The target was an NTP transferase domain-containing protein from Vagococcus.

Target sequence: MAVSLIIMAAGRSRRMNQNKLFLNYDGQTFIERALSLALSVTVEERILVINSADIQRLTIPDNMKIVINNQPEKGQSHSVSLGTKAAKGTGYLFLPIDQPLLTVTVLETIIEKASSTNIVMPEYKGSVSSPVYFGQRYRRELIGVKGETGGRSVRDAHSDHWLKVAITEEILQDIDTQEDYLRLIQ

Starting nanobody, numbered sequentially along the chain: QVQLQESGGGLVQAGGSLRLSCAASGRTIKNYWVGWYRQAPGKERELVATISNYGSTGYADSVRGRFTIARDNAKNTVYLQMNSLNPEDTAVYYCNAESRIIIEGETDDYWGQGTQVTVSS

The two are predicted to dock like this:
């Protein structure tokens, strides 16, 4: 099983006054935390999907492939398509930058349960969320996604192939608004 | 334009060794990320080994410790040394060169035609 870890960093920060990539938590920006997390996980391939303006502000590890999304206005689905097209692995793990409390353990548990036909995601207090793994069976669908939903439309169309990883701590929270961020850093 | 030609495949007994070569022409590959992939009959193509333009290497678990990827930029060639071969390594092996930075709308991803490796028991 060859997993491609795809870091989703080309999103627009429409509900915040500032670029989410560069929000600070515990001494690191969100993007720095995501890159560090990605380097700590054993995978065959690491891909960063990011826009041109943001990449110039970063130093990217040399063992990471970079996919430039020139059309971020097409929504999250475009980044999913581009990242999946670039992936050479037989399974695709999508890592968001707006879940700063994610751990290596969560990602490695997802990878351990991955197959060519399943979709693996964490569950906390009855809710599923990112990061989401898709087996190779879903490659064509992931490449063809449209709109703002990203990989969620593919995930939700195949609920009979879900495998959930139970999480008992609040480490999956996503930061979407200024209020979310203020709660995080206090 | 980059053209890639694989060579060095063939028939070998289990436990033996082969060295594959991926010779590039048209453009230097010194700024390209190069990978070896393989596809066995009835199976999907899988990544075997990678080497970045800076020399960092990666390996699939199934070949780690047995295969070594290396690049020689002066000869515009990337090698895959395959030791301790077993029948499960039987496949067509493909060389791929791509830019580390992929820009939407630009093609900078090239494949060779493949070389057959057959490992007999």
């Amino acid at each position: 099983m060859a997993v491609s870890l795809i870091i989703m960093a080309a999103g627009r920060s429409r509900r915040m006054n500032q670029n989410k990539l560069f929000l600070n938590y515990d001494g690191q920006t969100f993007i720095e935390r995501a890159l560090s997390l990605a380097l700590s996980v054993t995978v065959e391939e690491r891909i960063l999907v990011i826009n041109s303006a943001d990449i110039q502000r970063l130093t990217i590890p040399d063992n990471m492939k970079i996919v430039i999304n020139n059309q971020p206005e097409k929504g999250q689905s475009h980044s999913v398509s581009l990242g999946t097209k670039a992936a050479k692995g037989t399974g695709y793990l999508f890592l968001p930058i707006d879940q700063p409390l994610l751990t290596v353990t969560v990602l490695e548990t997802i990878i351990e349960k991955a197959s060519s036909t399943n979709i693996v995601m964490p569950e906390y207090k009855g809710s599923v969320s990112s990061p989401v793994y898709f087996g190779q069976r879903y490659r064509r669908e992931l490449i063809g996604v449209k709109g703002e939903t990203g990989g969620r439309s593919v995930r939700d169309a195949h609920s009979d192939h879900w495998l959930k990883v139970a999480i008992t701590e609040e480490i999956l929270q996503d930061i979407d608004t200024q209020e979310d961020y203020l709660r995080l850093i206090q | 334009q980059v053209q890639l030609q694989e060579s060095g495949g063939g028939l070998v007994q289990a436990g033996g060794s082969l060295r594959l070569s991926c010779a590039a022409s048209g453009r230097t590959i010194k700024n390209y990320w190069v990978g070896w992939y393989r596809q066995a009959p009835g199976k999907e193509r899988e990544l075997v080994a990678t080497i970045s333009n800076y020399g960092s290497t990666g390996y699939a678990d199934s070949v780690r410790g047995r295969f070594t990827i290396a690049r020689d930029n002066a000869k515009n060639t990337v090698y895959l040394q395959m030791n301790s071969l077993n029948p499960e390594d039987t496949a067509v092996y493909y060389c791929n060169a791509e830019s580390r930075i992929i820009i939407e709308g630009e093609t900078d991803d090239y494949w060779g035609q493949g070389t057959q490796v057959t490992v007999s028991s």

Nothing was measured in the laboratory; all structures and effects on binding were computed.

Changing tryptophan 33 to phenylalanine and arginine 100 to asparagine was predicted to be detrimental to binding. In the binder's CDR1, Trp33 had rested against target Asn63, Met64 and Lys65. In CDR3, Arg100 had hydrogen-bonded to the backbone of target Ile60, Pro61 and Met64 and paired its main chain with target Ile66. Shorter side chains may have fallen short of these partners, but the variant could not be placed reliably, and the starting sequence remained the working design.

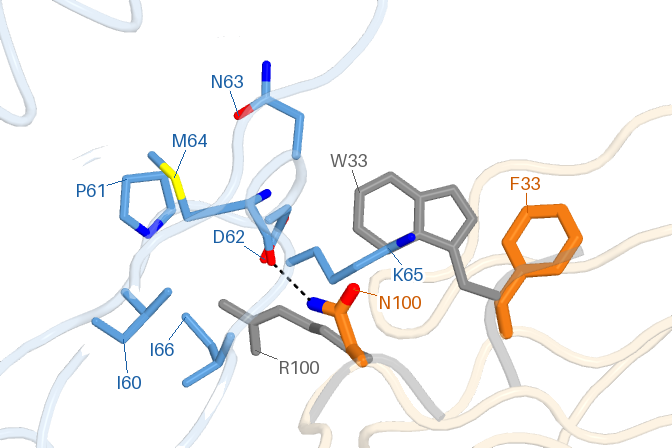
Arginine 100 to asparagine and tryptophan 33 to phenylalanine beside target Ile60 through Ile66, with old side chains gray, new ones orange and target residues blue. The close-ups each come from a single predicted structure, whose polar contacts are dashed; some don't hold up in repeat predictions, and the text doesn't count them.

Following substitution of glutamate 104 to arginine, the modelled complex showed severely impaired binding. This CDR3 glutamate had hydrogen-bonded to target Gln71 and His78 and touched Leu82. No dependable pose emerged, although a long, positive side chain plausibly fitted poorly where a carboxylate had accepted hydrogen bonds.

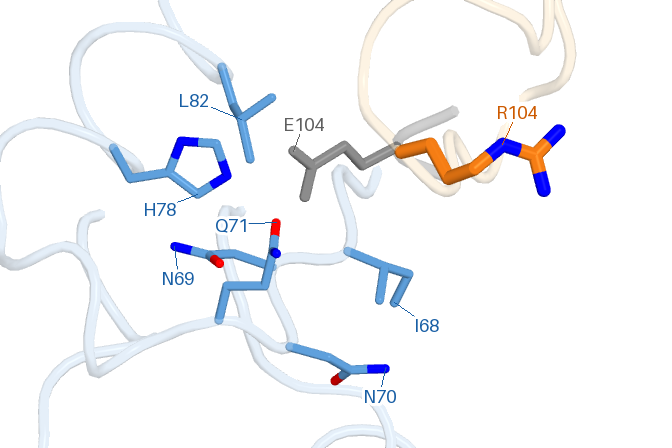
Glutamate 104 to arginine, with target Gln71, His78 and Leu82.

After changing serine 52 to tryptophan, the binder was predicted to bind more tightly. The CDR2 serine had only grazed target Asp62, whereas the broad indole lay against Asn63, probably covering loop surface that serine could not reach. Binder Glu104 also gained hydrogen bonds to the backbone of target Ile68, Asn70 and Gln71. Binder Tyr37 lost contact with target Lys88, and binder Asp61 no longer sat near the like-charged target Glu44. This variant became the working design.

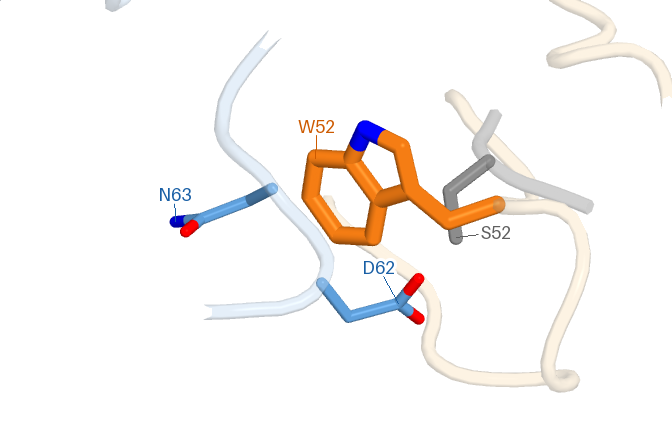
Serine 52 to tryptophan, with target Asp62 and Asn63.

Together, tryptophan 52 to serine, tyrosine 54 to phenylalanine and glutamate 98 to tyrosine made the binder stick far less tightly in the model. They removed the indole from target Asn63, a hydroxyl from the ring touching target Asp62, and the CDR3 charge that had formed salt bridges with target Lys65 and Lys88. The reversal at position 52 and the lost charge were both plausible causes, but no reliable pose was obtained.

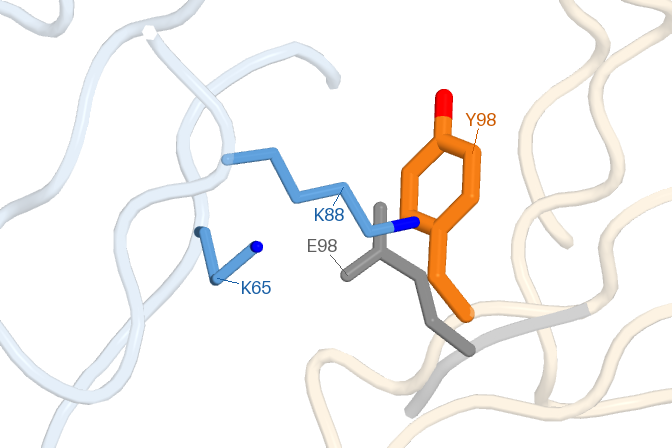
Glutamate 98 to tyrosine, overlaid on the earlier design's pose, with target Lys65 and Lys88.

For the variant combining tryptophan 33 to leucine, tyrosine 54 to glycine and isoleucine 102 to valine, predicted affinity was higher than for the working design. Leu33 retained only a glancing contact with target Lys65. In CDR2, Gly54 replaced ring packing on target Asp62 with a backbone hydrogen bond, and binder Ser56 gained a similar bond. In CDR3, Val102 gave up packing against target Lys65, Val67 and Ala86 but stayed paired with the backbone of Ile66 and Ile68. Reduced bulk may have let CDR2 settle against the target loop, though no substitution could be credited alone. All three were carried forward.

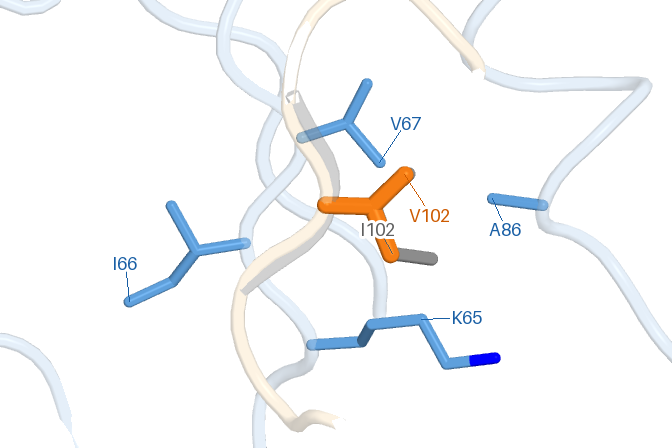
Isoleucine 102 to valine, with target Lys65, Ile66, Val67 and Ala86.

Substitution of lysine 30 to serine was predicted to be neutral for binding. Neither side chain at this CDR1 position touched the target consistently, which probably explained why the charge was dispensable. Lys30 was retained.

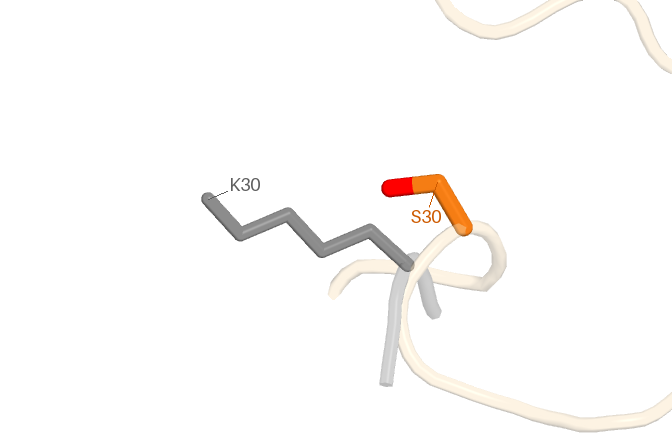
Lysine 30 to serine, with no target residue close enough to draw.

Following the change of tyrosine 32 to leucine, the complex showed essentially unchanged computed binding. This CDR1 position also lay clear of the target with either residue. Binder Ser56 lost its hydrogen bonds to target Asp62 without evident cost, and the working design stood.

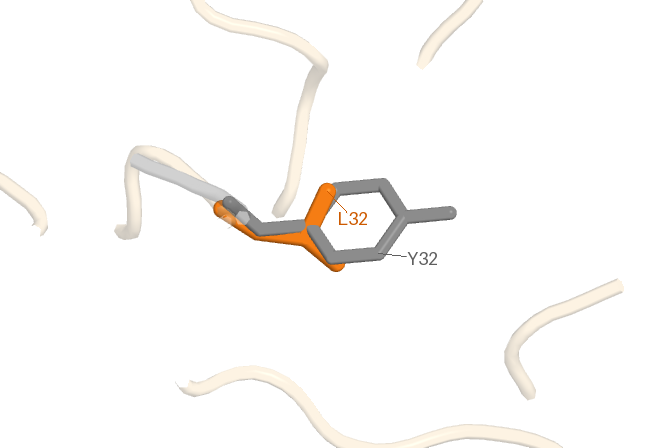
Tyrosine 32 to leucine, with no target residue within drawing range.

After substitution of glutamate 104 to asparagine, the binder was expected to bind about as before. Asn104 merely brushed target Ile68 and Leu82, giving up the hydrogen bonds to Ile68, Asn70, Gln71 and His78, while binder Val102 gained packing on target Val67. Those bonds thus appeared dispensable, suggesting that arginine had been penalized for its size or charge. The substitution was not adopted.

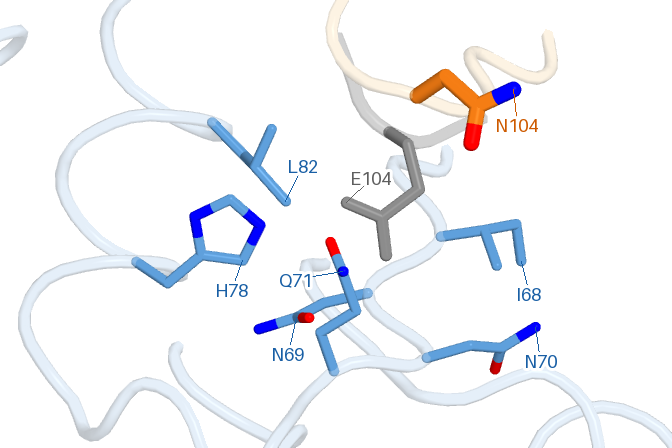
Glutamate 104 to asparagine, with target Ile68, Asn70, Gln71, His78 and Leu82.

Combining leucine 33 to valine, arginine 100 to leucine and isoleucine 103 to phenylalanine made the modelled binder stick less tightly. Val33 fell out of contact, and Phe103 in CDR3 lay against target Ile68 as isoleucine had. Leu100 kept main-chain pairing with target Ile66 but could not reproduce arginine's hydrogen bonds to the backbone of target Pro61, Asp62 and Met64. Binder Trp52 also lost contact with target Asp62. New packing by binder Glu98, Ile101 and Glu104 apparently did not compensate, and the cause remained unresolved.

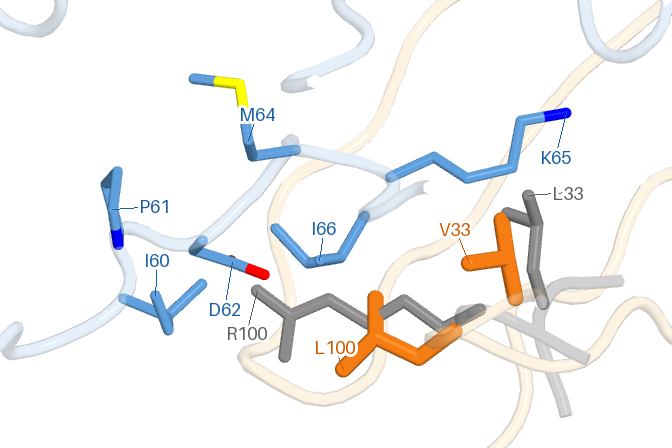
Arginine 100 to leucine and leucine 33 to valine, with target Pro61, Asp62, Met64, Lys65 and Ile66.

With tryptophan 52 to serine, glycine 54 to phenylalanine and valine 102 to isoleucine, predicted affinity was much lower than for the working design. Ser52 left target Asp62 and Asn63 untouched, and Phe54 exchanged a backbone hydrogen bond to Asp62 for packing. Ile102 regained contact with target Lys65 and Val67, which seemingly could not offset the weaker hold of CDR2 on the loop.

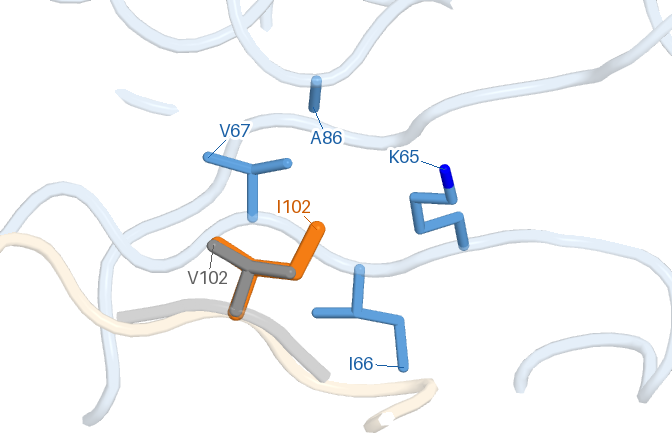
Valine 102 to isoleucine, with target Lys65, Ile66, Val67 and Ala86.

Changing glycine 54 to glutamine was likely neutral for binding, according to the model. Gln54 preserved the backbone hydrogen bond to target Asp62 and added side-chain contact with it. The position therefore seemed to have room for a flexible side chain, but Gly54 was kept.

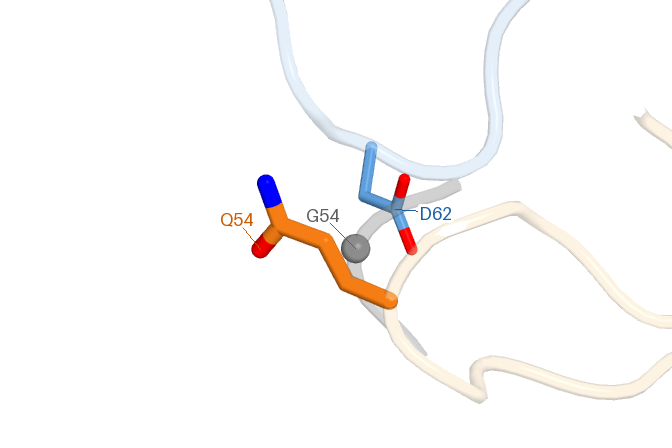
Glycine 54 to glutamine, with target Asp62.

Following substitution of tryptophan 52 to asparagine and glycine 54 to asparagine, the complex showed greatly impaired predicted binding. Asn52 made no lasting contact, Asn54 only skimmed target Asp62, and binder Ser56 lost its hydrogen bonds to that residue. Binder Ile101 and Val102 gained packing along the target strand, but CDR2 had largely disengaged, plausibly for want of the indole.

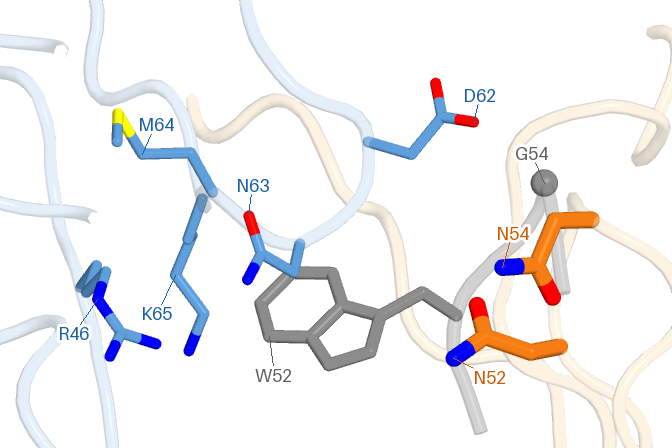
Tryptophan 52 to asparagine and glycine 54 to asparagine, with target Arg46 and Asp62 through Lys65.

After changing tryptophan 52 to leucine, the binder was predicted to bind far more loosely. Leucine still touched target Asn63 but not Asp62, the pose shifted, and binder Ser56 again lost its bonds to Asp62. This isolated substitution suggested that hydrophobicity was insufficient and that the position needed the indole's broad, flat surface.

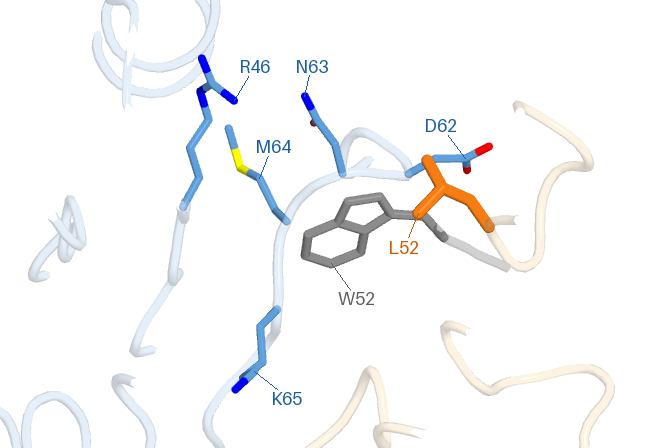
Tryptophan 52 to leucine, with target Arg46 and Asp62 through Lys65.

Jointly, glutamate 98 to glutamine, isoleucine 101 to lysine and glutamate 104 to glutamine made the binder stick much less tightly in the model. They neutralized the partner of target Lys65 and Lys88, put a charge where CDR3 had touched hydrophobic target Ile66, and removed the carboxylate near target Gln71 and His78. The pose was too uncertain to interpret. Since position 104 had tolerated a neutral amide, the other two substitutions were likelier causes.

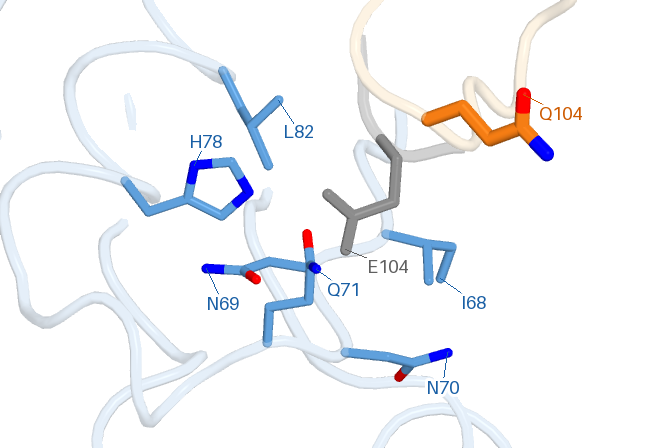
Glutamate 104 to glutamine, with target Ile68, Asn70, Gln71 and His78.

For tryptophan 52 to tyrosine, serine 56 to isoleucine and arginine 100 to histidine, computed affinity was lower than for the working design. Tyr52 lay against target Asn63 and Met64 instead of Asp62 and Asn63, and Ile56 traded hydrogen bonds to Asp62 for packing on Asn63. His100 still bonded to the backbone of target Met64 and Ile66, but not Pro61 or Asp62. Binder Gly54 also released Asp62, so the collective loss of contact with this aspartate may have explained the decline.

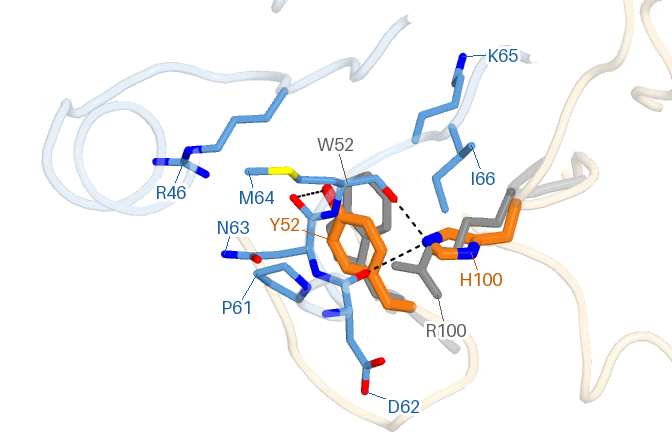
Arginine 100 to histidine and tryptophan 52 to tyrosine, with target Arg46 and Pro61 through Ile66.

Changing arginine 100 to isoleucine and isoleucine 101 to tyrosine was predicted to be beneficial for binding. Ile100 lost arginine's bonds to the target loop but stayed paired with target Ile66, while Tyr101 extended packing from Ile66 to Ile68. In the shifted pose, binder Trp52 left target Asp62 and hydrogen-bonded to Asn63, binder Asn53 bonded to the backbone of target Pro61, and binder Val102 contacted target Val67. Binder Glu104 lost backbone bonds to target Ile68 and Asn70. Isoleucine's preference for strand conformations and tyrosine's larger surface may both have helped. Both substitutions were kept.

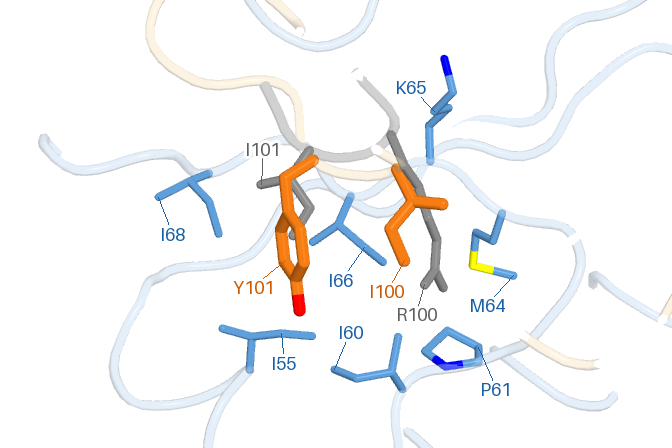
Arginine 100 to isoleucine and isoleucine 101 to tyrosine, with target Ile55, Ile60, Pro61, Met64, Lys65, Ile66 and Ile68.

That variant was the best overall, with a confidently modelled interface and far stronger predicted binding than the start. It differed by Leu33, Trp52, Gly54, Ile100, Tyr101 and Val102.

Final sequence: QVQLQESGGGLVQAGGSLRLSCAASGRTIKNYLVGWYRQAPGKERELVATIWNGGSTGYADSVRGRFTIARDNAKNTVYLQMNSLNPEDTAVYYCNAESIYVIEGETDDYWGQGTQVTVSS

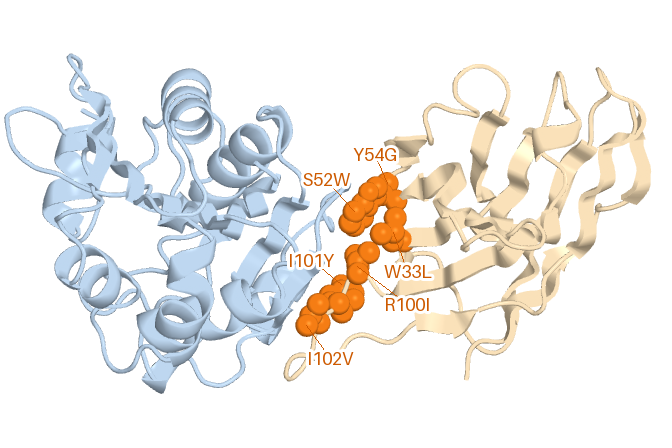
The final complex, with the target pale blue, the binder pale orange and side chains differing from the start as orange spheres.

The predictions favored a binder that held both the target's Pro61–Met64 loop and its Lys65–Ile68 strand. On the loop, they favored tryptophan at binder position 52, over target Asn63, Met64 and Lys65, with Asn53 bonding to target Pro61. Glycine or glutamine at 54 and serine at 56 supplied hydrogen bonds to target Asp62. On the strand, they favored main-chain pairing through binder positions 100 and 102, best realized with isoleucine and valine flanking a tyrosine that covered target Ile66 and Ile68. An acidic residue at 98 complemented target Lys65 and Lys88, although its contribution was never isolated. Binder positions 30 and 32 tolerated the substitutions tried, and 104 accepted asparagine. The predictions most clearly disfavored smaller residues at 52 and arginine at 104 and, less certainly, loss of the charge at 98 or lysine at 101.